Target, inorganic diphosphatase: MENNTSQIDKYATQFIGKEVEIKIDRPLHSKHPKHGFVYEVNYGFVPDTKAPDGEEIDAYLLGVDMPVDTYKGKCIAVIHRLNDTDDKLIIVPTSSEDINDEEIKKATYFQEQFFISEIIRKTVE

Starting antibody Fv: VH: QVQLVQSGAEVKKPGSSVKVSCKASGYNFYSLGFHWVRQAPGQGLEWMGEIELAYGSIDYNQRFKGRVTITADESTSTAYMELSSLRSEDTAVYYCARDPKEDVSLMGIWGQGTLVTVSS VL: DIVMTQTPLSLSVTPGQPASISCRSSQSLVFDYGISLLHWYLQKPGQSPQLLIYEASNRASGVPDRFSGSGSGTDFTLKISRVEAEDVGVYYCMQALESPLTFGQGTKLEIK

The two are predicted to dock like this:
């Protein structure tokens, strides 16, 4: 029996362990235009990718203390949202690959607090 | 791919109500904003309001104050707009539209439109 | 409400020639970090509107590069470098800074 959820989960987790270039469209310290919360990390997307909704795959950039336009880093985890299919990559500098799950949770809480989500560290086989 | 499919055309009398549905196919119904926009014959676009389930928010254009109700049913991936106390000037095509991303009101994906005709 | 004013309201263009549409807002549309919350839509005859340009200057997916947007604050421009037959329709600007979201009156583009 094949699980359609398994195929959906693979579109993001395939990046774990890989170097990924992202474009930032919500820089650190910017405000969410609808809901007013502040982006506590740089937030963006992976150009030329497709999530199941047809949009580019979103990404959080952790471990960078200044707003940036683009960044090339390593994907160390995926935030998997249990109540939709909008998974997010966790991208870090190579010097910050040891960021743990609690640090990821804290850094992304400003947005992830509105969702039920889990952190995935392993590529889905 | 995401599609928005709206309910069919309706003919209504003044003083009645209409409820238009917008069924979303694809993913992320919970997390993205759904808008309603109308267009009277030969006229421009007029934003009516937005619902966004993840944030528990509904935002109405005050021009329609008290007459528009926007709801959504996550279990069927369907958004609804109900306009009450219809008048002849409410004759229009009613569009639903969806944000492609969670961070802006962008209306990147639109339904096919629903013609509502109000005549006595 | 933020008022959006488009000029011209109508444009007739020979194929292959450029076109330019202006949109002016009654107040600045600049949000944090210099982002202008101004979007452009095209409604082709008999069709639903479609997104062309978001945040003043970014082309939406699938939009040809002959379309470009510019401007900041209160004054915005949509340019088509070489008009083609499929560009016929009504162009709308829209502000997303404040509720209610508001559209310009539209600019009808026709082929001469």
């Amino acid at each position: 029996m094949e699980n359609n959820t398994s195929q959906i989960d693979k579109y993001a987790t395939q990046f774990i362990g890989k170097e990924v270039e992202i474009k930032i469209d919500r820089p650190l310290h910017s405000k969410h235009p609808k809901h007013g919360f502040v982006y506590e990390v740089n937030y963006g997307f992976v150009p030329d990718t497709k999530a199941p909704d047809g949009e580019e795959i979103d990404a959080y950039l952790l471990g960078v203390d200044m707003p940036v336009d683009t960044y090339k880093g390593k994907c160390i985890a995926v935030i998997h949202r249990l109540n939709d299919t909008d998974d997010k990559l966790i991208i870090v500098p190579t010097s910050s690959e040891d960021i743990n799950d609690e640090e990821i949770k804290k850094a992304t809480y400003f947005q992830e607090q509105f969702f039920i989500s889990e952190i995935i560290r392993k590529t889905v086989e | 791919q995401v599609q928005l499919v709206q309910s069919g055309a309706e003919v209504k009398k003044p003083g009645s109500s209409v409820k238009v549905s917008c069924k979303a196919s694809g993913y992320n119904f919970y997390s993205l904003g759904f808008h309603w926009v109308r267009q009277a014959p030969g006229q421009g676009l007029e934003w009516m309001g937005e619902i966004e389930l993840a944030y528990g928010s509904i935002d109405y254009n005050q021009r329609f104050k008290g007459r528009v109700t926007i709801t959504a049913d996550e279990s069927t991936s369907t958004a609804y707009m109900e306009l009450s106390s219809l008048r002849s000037e409410d004759t229009a095509v009613y569009y639903c539209a969806r944000d492609p991303k969670e961070d802006v009101s962008l209306m990147g994906i639109w339904g096919q439109g629903t013609l509502v005709t109000v005549s006595s | 409400d933020i008022v959006m004013t488009q000029t011209p309201l109508s444009l007739s263009v020979t194929p292959g020639q450029p076109a330019s549409i202006s949109c002016r807002s009654s107040q600045s549309l600049v949000f944090d970090y210099g982002i202008s919350l101004l979007h452009w839509y095209l409604q082709k005859p008999g069709q639903s509107p479609q997104l062309l340009i978001y945040e003043a200057s970014n082309r939406a997916s699938g939009v040809p590069d002959r379309f470009s947007g510019s401007g900041s604050g209160t004054d915005f421009t949509l340019k088509i470098s070489r008009v083609e037959a499929e560009d016929v329709g009504v162009y709308y600007c829209m502000q997303a800074l404040e509720s209610p979201l508001t559209f310009g009156q539209g600019t009808k583009l026709e082929i001469k």

The site includes a largely basic stretch from Arg26 to His35, an acidic patch around Asp53, Asp84 and Asp86, the basic pair Arg81 and Lys88, and the rings of Phe114 and Phe115. Binder residues are marked VH or VL, unmarked residues belong to the target, and numbering is sequential along each chain. All structures and outcomes are computed, with nothing measured in a laboratory.

## Mutant 1

VH Y30R is combined with VL F31V/L37G. VH Tyr30 lies against Asn83 and Phe115, VL Phe31 covers Lys31, His32 and Pro33, and VL Leu37 grazes Pro33. The combination is likely a setback and is dropped. VH Arg30 keeps the same neighbours, but both smaller VL side chains lose contact, suggesting that reduced packing around Pro33 is the cost.

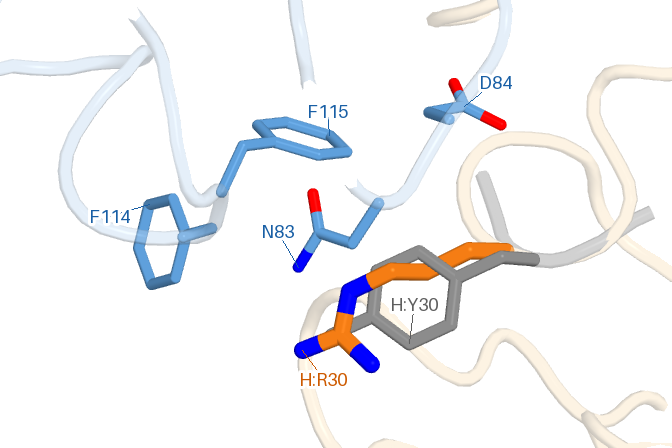
VH Y30R near Asn83 and Phe115, with the old side chain gray, the new one orange and target residues blue. Dashes in these pictures mark polar contacts in a single prediction; the description keeps to bonds found in a majority of the models.

## Mutant 2

VH D103S replaces a CDR-H3 aspartate that pairs with Arg26 and touches His32, but sits near the like-charged Asp25. The substitution is predicted to leave the interaction unchanged and is not adopted. Serine still touches Arg26, and the lost attraction may cancel the relieved repulsion.

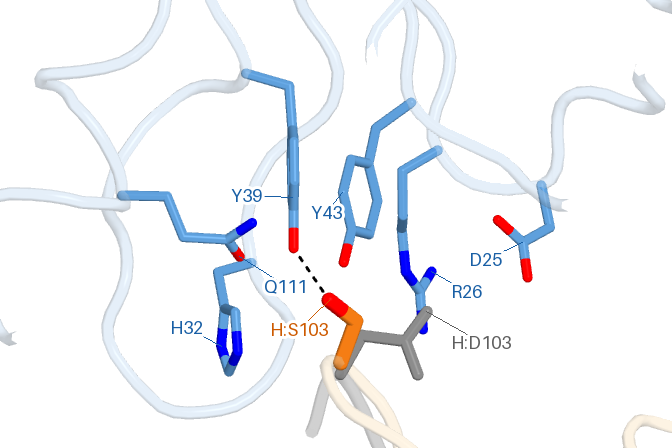
VH D103S with Asp25, Arg26 and His32.

## Mutant 3

VH E52L and VL E55I remove glutamates that form salt bridges with Lys34 and Arg26, respectively; the first also hydrogen-bonds to His35. By the model's reckoning, this mutant binds far more weakly than the starting design, which stays. No reliable binding arrangement emerges, so blaming the combined loss of charge pairing is conjecture.

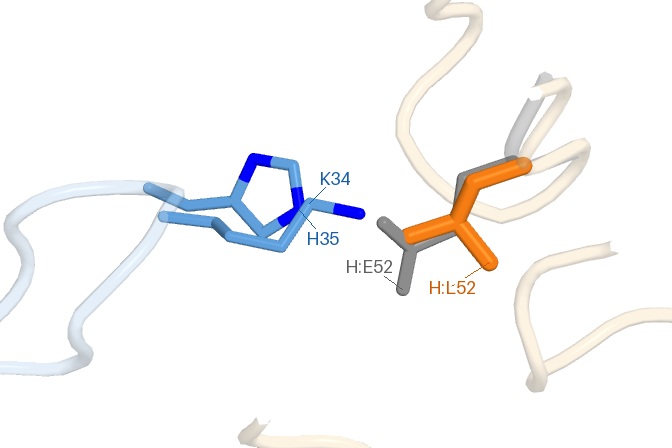
VH E52L with Lys34 and His35.

## Mutant 4

VH D103S returns alongside VL Y33F/I35L. In CDR-L1, VL Tyr33 rests on His29 and Ser30, and VL Ile35 brushes Arg26. The set is likely an improvement and becomes the best design so far. VL Phe33 additionally reaches Pro27 and Pro67, VL Leu35 remains peripheral, and VH Ser103 touches His32. A less polar ring plausibly suits the prolines, although its contribution is not isolated.

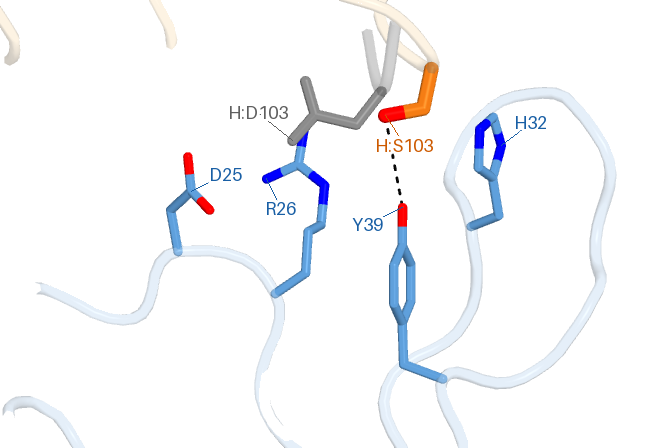
VH D103S beside Asp25, Arg26, His32 and Tyr39.

## Mutant 5

VH Y27L/S31I accompanies VL L37D. In CDR-H1, VH Tyr27 contacts Pro52, Asp53 and Thr85, while VH Ser31 hydrogen-bonds to Asp84 and touches Phe115; VL Leu37 meets Pro33. The main point is that the modelled interaction weakens greatly, and the set is discarded. Neither new VH residue holds a contact, and VL Asp37 only skims Pro33. Lost packing and the missing hydrogen bond may both contribute.

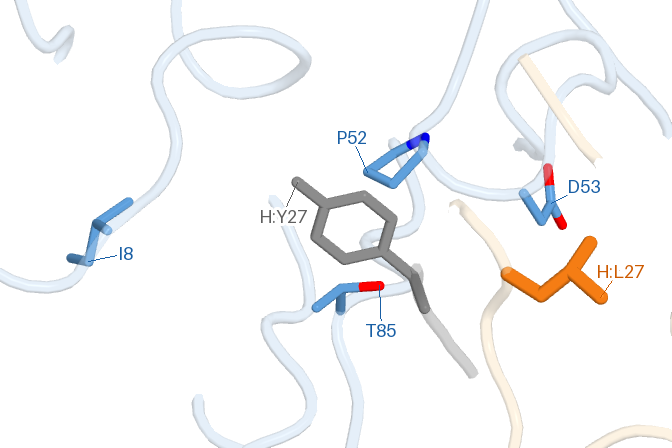
VH Y27L with Ile8, Pro52, Asp53 and Thr85.

## Mutant 6

VL F31D alone replaces the ring spanning Lys31, His32 and Pro33. The mutant is computed to be a much weaker binder than the best design so far. Aspartate finds no lasting partner despite the nearby Lys31, and VL Asp32 loses its hydrogen bond to that residue's backbone. This surface apparently needs broad nonpolar packing more than another negative charge.

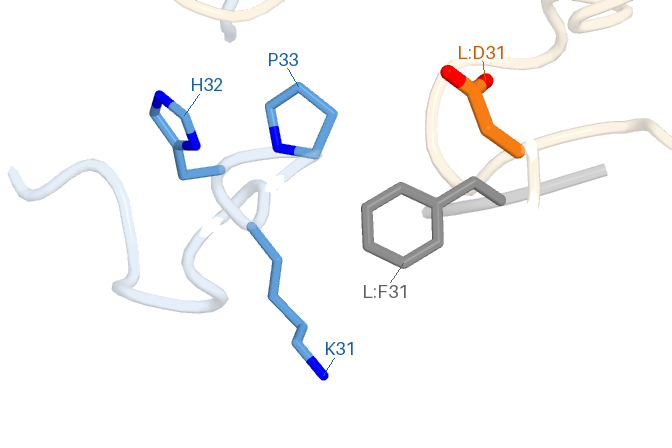
VL F31D with Lys31, His32 and Pro33.

## Mutant 7

VH S103D and VL D32E/F33Y restore two starting residues and lengthen an acid. VH Ser103 touches His32, VL Asp32 bonds to the Lys31 backbone, and VL Phe33 meets Pro27, His29, Ser30 and Pro67. Together they are likely a step backward and are not kept. VL Glu32 preserves the bond, but VL Tyr33 touches only Ser30, and VH Asp103 again faces Asp25 while pairing with Arg26. The reversions probably undo the earlier gain.

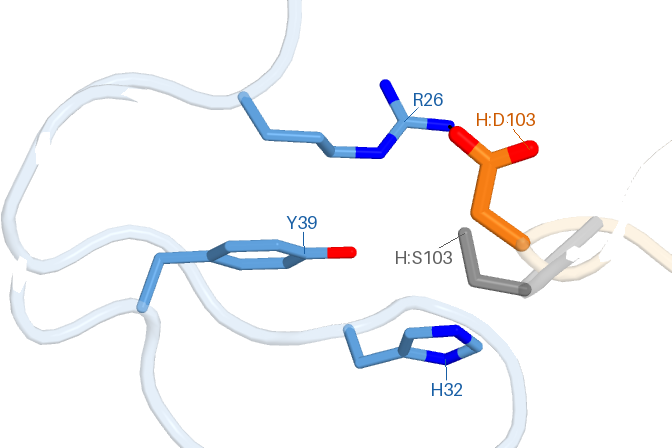
VH S103D with Arg26, His32 and Tyr39.

## Mutant 8

VH Y27M/S105E with VL F31Q replaces the rings over Pro52 and Pro33, and a CDR-H3 serine hydrogen-bonded to Lys34. What matters here is a sharp fall in the predicted interaction, so none is retained. The model cannot place the antibody with confidence. Losing both rings is a plausible cause, but there are no contacts to confirm it.

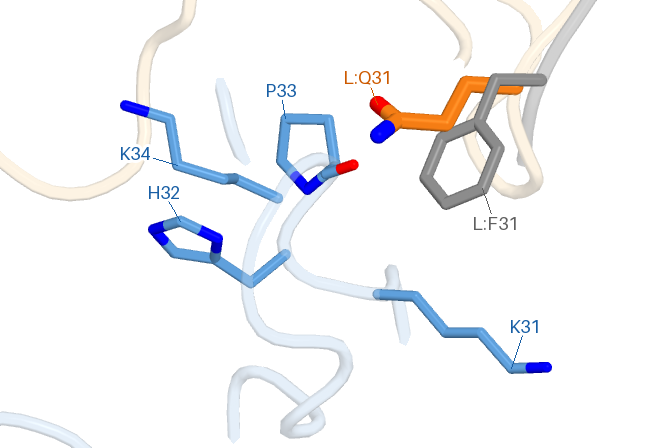
VL F31Q, laid onto the earlier design's pose, with Lys31, His32, Pro33 and Lys34.

## Mutant 9

VH S105P removes the same hydroxyl from beside Lys34. By the model's estimate, this mutant is a stronger binder than the best design so far, and it is carried forward. Proline nestles against His32, Pro33 and Lys34, while VH Ser103 gains a hydrogen bond to Asp25. The ring probably adds packing and may hold CDR-H3 in a suitable shape.

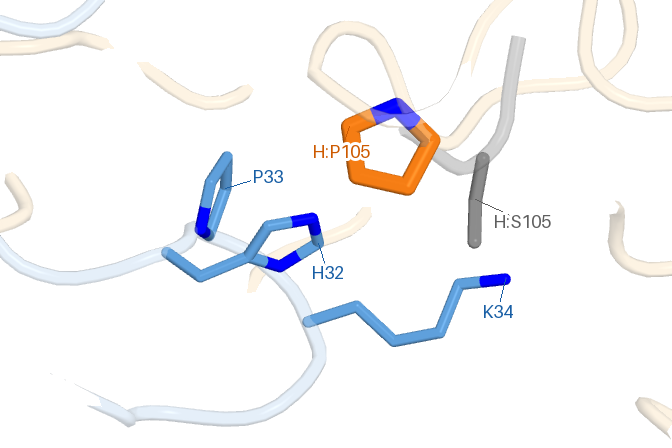
VH S105P with His32, Pro33 and Lys34.

## Mutant 10

VH E52V is paired with VL V30T. VH Glu52, in CDR-H2, engages Lys34 and His35, whereas VL Val30 has no regular partner. The pair is likely a wash and is set aside. VH Val52 leans on His35, and VL Thr30 stays unengaged. The salt bridge seems dispensable here, perhaps because VH Glu50 and VH Asp99 also pair with Lys34.

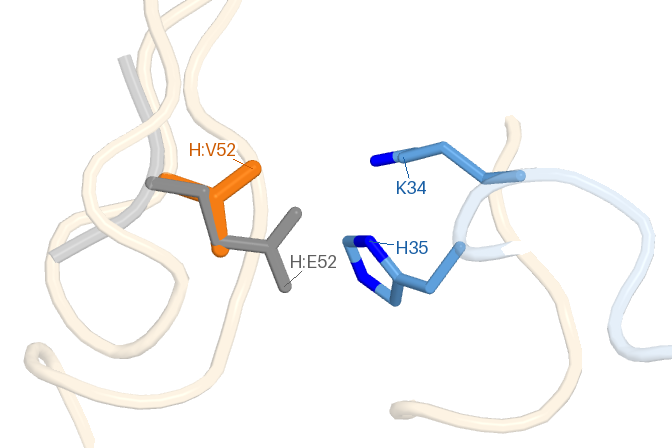
VH E52V with Lys34 and His35.

## Mutant 11

VH Y27W/P105E and VL F33D alter the residues that cover Pro52, Pro33 and Pro27, respectively. The key result is a much weaker predicted interaction, and the set is dropped. VH Trp27 stays in contact and VH Glu105 pairs with Lys34, but VH Asp99 loses its bridge to that lysine and VL Asp33 disengages. Trading nonpolar packing for extra acids is the probable cost.

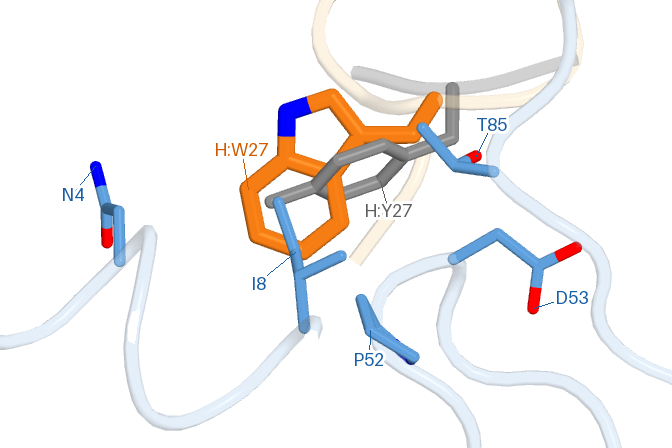
VH Y27W with Ile8, Pro52, Asp53 and Thr85.

## Mutant 12

VL S36I enlarges a CDR-L1 residue that makes no persistent contact. The mutant is expected to bind about as well as the best design so far, which is retained. Isoleucine does not engage the target either, which probably explains the tolerance.

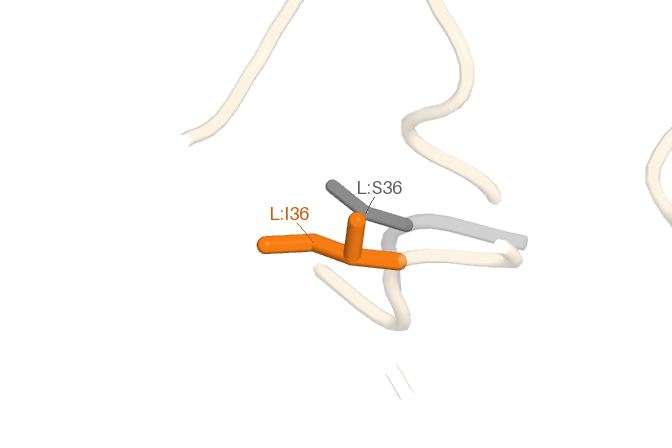
VL S36I, with no target residue near enough to be drawn.

## Mutant 13

VH A54I enlarges a CDR-H2 residue touching Phe115, and VL E55D shortens the CDR-L2 partner of Arg26. The pair is likely a setback and is not kept. VH Ile54 also reaches Phe114 and VL Asp55 keeps the salt bridge, so the direct contacts do not explain the result. Small shifts may matter, since VH Tyr55 leaves Phe37 and VH Ser103 loses its bond to Asp25.

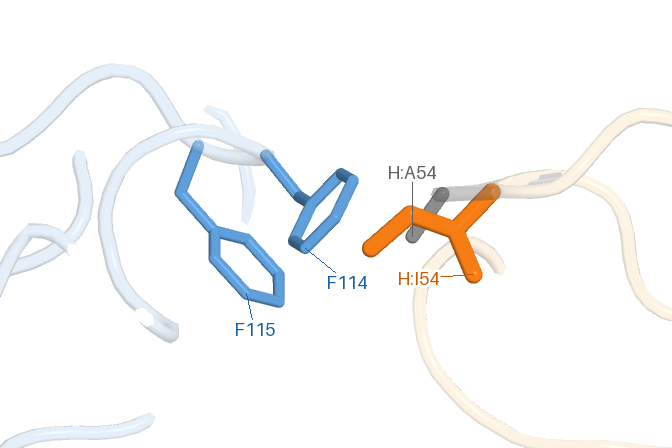
VH A54I with Phe114 and Phe115.

## Mutant 14

VH S103T is combined with VL D32P. VH Ser103 hydrogen-bonds to Asp25 and, through its backbone, to Arg26; VL Asp32 bonds to the Lys31 backbone. The thing to note is that the pair greatly weakens the computed interaction and is discarded. Threonine preserves the serine's bonds, whereas proline loses Lys31 and may distort CDR-L1. The VL substitution is thus the likelier cause, though neither is tested alone.

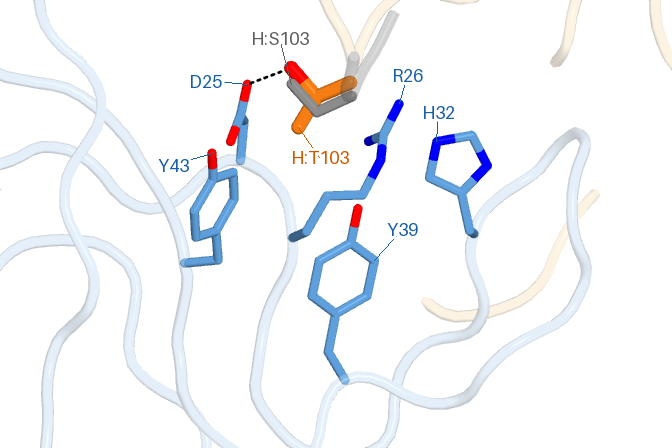
VH S103T with Asp25, Arg26 and Tyr43.

## Mutant 15

VH L32K and VL A96S change CDR-H1 and CDR-L3 residues that lack stable contacts. The model rates this mutant a stronger binder than the best design so far, and both substitutions are kept. VH Lys32 forms a salt bridge with Asp86 and VH Arg98 gains one with Asp53, although those from VH Asp99 to Lys34 and VH Lys101 to Asp58 disappear. VL Ser96 remains out of contact, so better charge matching at the acidic patch is the likely reason.

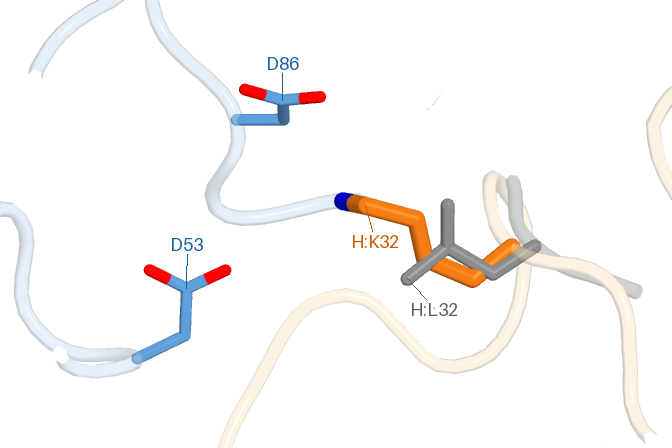
VH L32K with Asp53 and Asp86.

## Mutant 16

VH E52T/P100L/S103D replaces the glutamate engaging Lys34 and His35, a proline that skims the target's Glu55, and the serine bonded to Asp25 and Arg26. The set is likely a major setback and is dropped. VH Thr52 hydrogen-bonds to Lys34, VH Leu100 rests on the target's Glu55, and VH Asp103 pairs with Arg26. However, VH Glu102 and VH Pro105 both lose contacts with His32, suggesting that CDR-H3 sits less well.

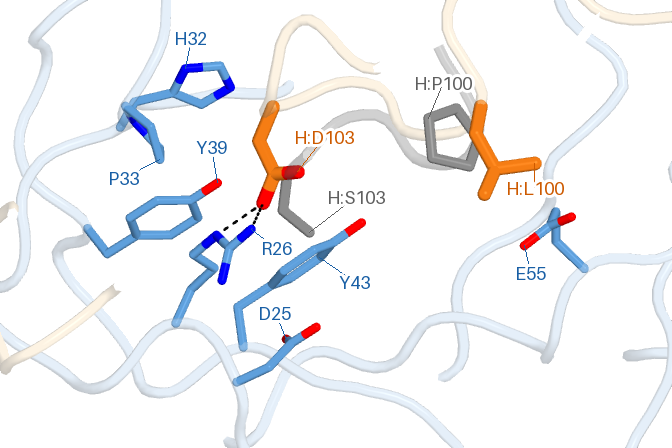
VH P100L/S103D with the target's Asp25, Arg26, His32 and Glu55.

## Mutant 17

VH S103D with VL S36I changes the serine bonded to Asp25 and Arg26 and the unengaged CDR-L1 serine. By the model's reckoning, this mutant is a weaker binder than the best design so far. VH Asp103 pairs with Arg26 but lies near Asp25, and VH Glu102 and VH Pro105 again lose their His32 contacts. VL Ile36 makes no contact and is neutral alone, which implicates the aspartate. Its cost appears to depend on context, since serine and aspartate are comparable in the starting design.

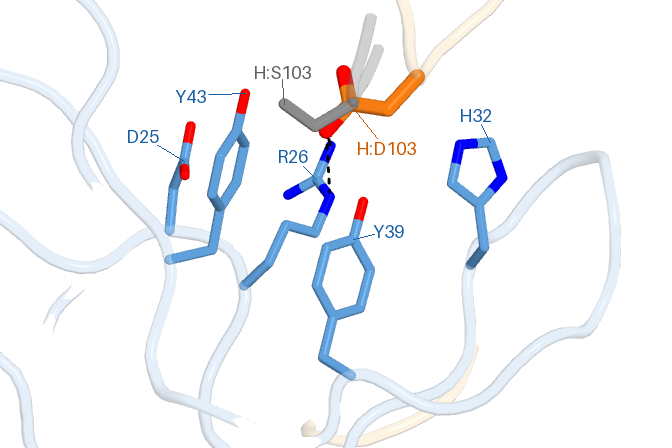
VH S103D with Asp25, Arg26, His32 and Tyr43.

## Final design and target preferences

The overall best is mutant 15, which carries VH L32K/D103S/S105P and VL Y33F/I35L/A96S. It has a confidently modelled interface and is predicted to bind far better than the starting design.

Final sequence: VH: QVQLVQSGAEVKKPGSSVKVSCKASGYNFYSKGFHWVRQAPGQGLEWMGEIELAYGSIDYNQRFKGRVTITADESTSTAYMELSSLRSEDTAVYYCARDPKESVPLMGIWGQGTLVTVSS VL: DIVMTQTPLSLSVTPGQPASISCRSSQSLVFDFGLSLLHWYLQKPGQSPQLLIYEASNRASGVPDRFSGSGSGTDFTLKISRVEAEDVGVYYCMQSLESPLTFGQGTKLEIK

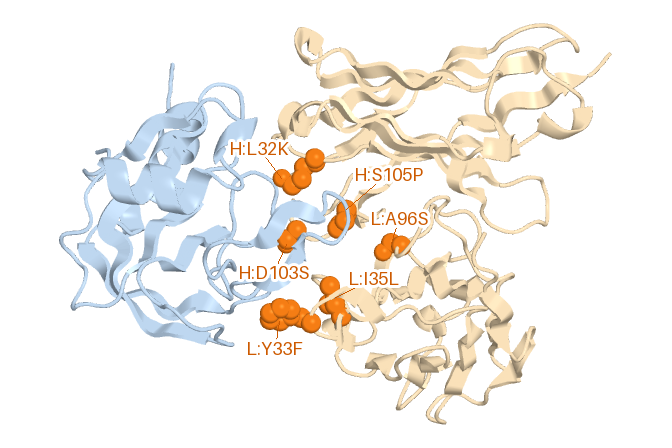
The final complex, with the target pale blue, the binder pale orange and side chains that differ from the start as orange spheres.

The predictions favor nonpolar rings along the target's Pro27 to Lys34 stretch, with phenylalanine at VL 31 and proline at VH 105 supported by single substitutions, and phenylalanine at VL 33 by combinations. At the acidic patch they favor lysine at VH 32, alongside packing from VH Tyr27 and hydrogen bonds from VH Asn28 and VH Ser31. Between Asp25 and Arg26, a small neutral serine suits VH 103 in the later designs.

The modelled interface also retains VL Asp32 at the Lys31 backbone, VH Tyr30 and VH Tyr55 against Phe115 and Phe114, and salt bridges from VH Glu50 to Lys34, VL Glu55 to Arg26, and VH Glu102 to Arg81 and Lys88. None of these is tested individually.

The predictions disfavor small or polar replacements for VL Phe31, and combinations that put proline at VL 32 or strip the charge from both VH 52 and VL 55. Above all, they argue against adding acids simply because a lysine or arginine is near: every mutant that puts an acid in place of a nonpolar packing residue fares much worse, even when a new salt bridge forms.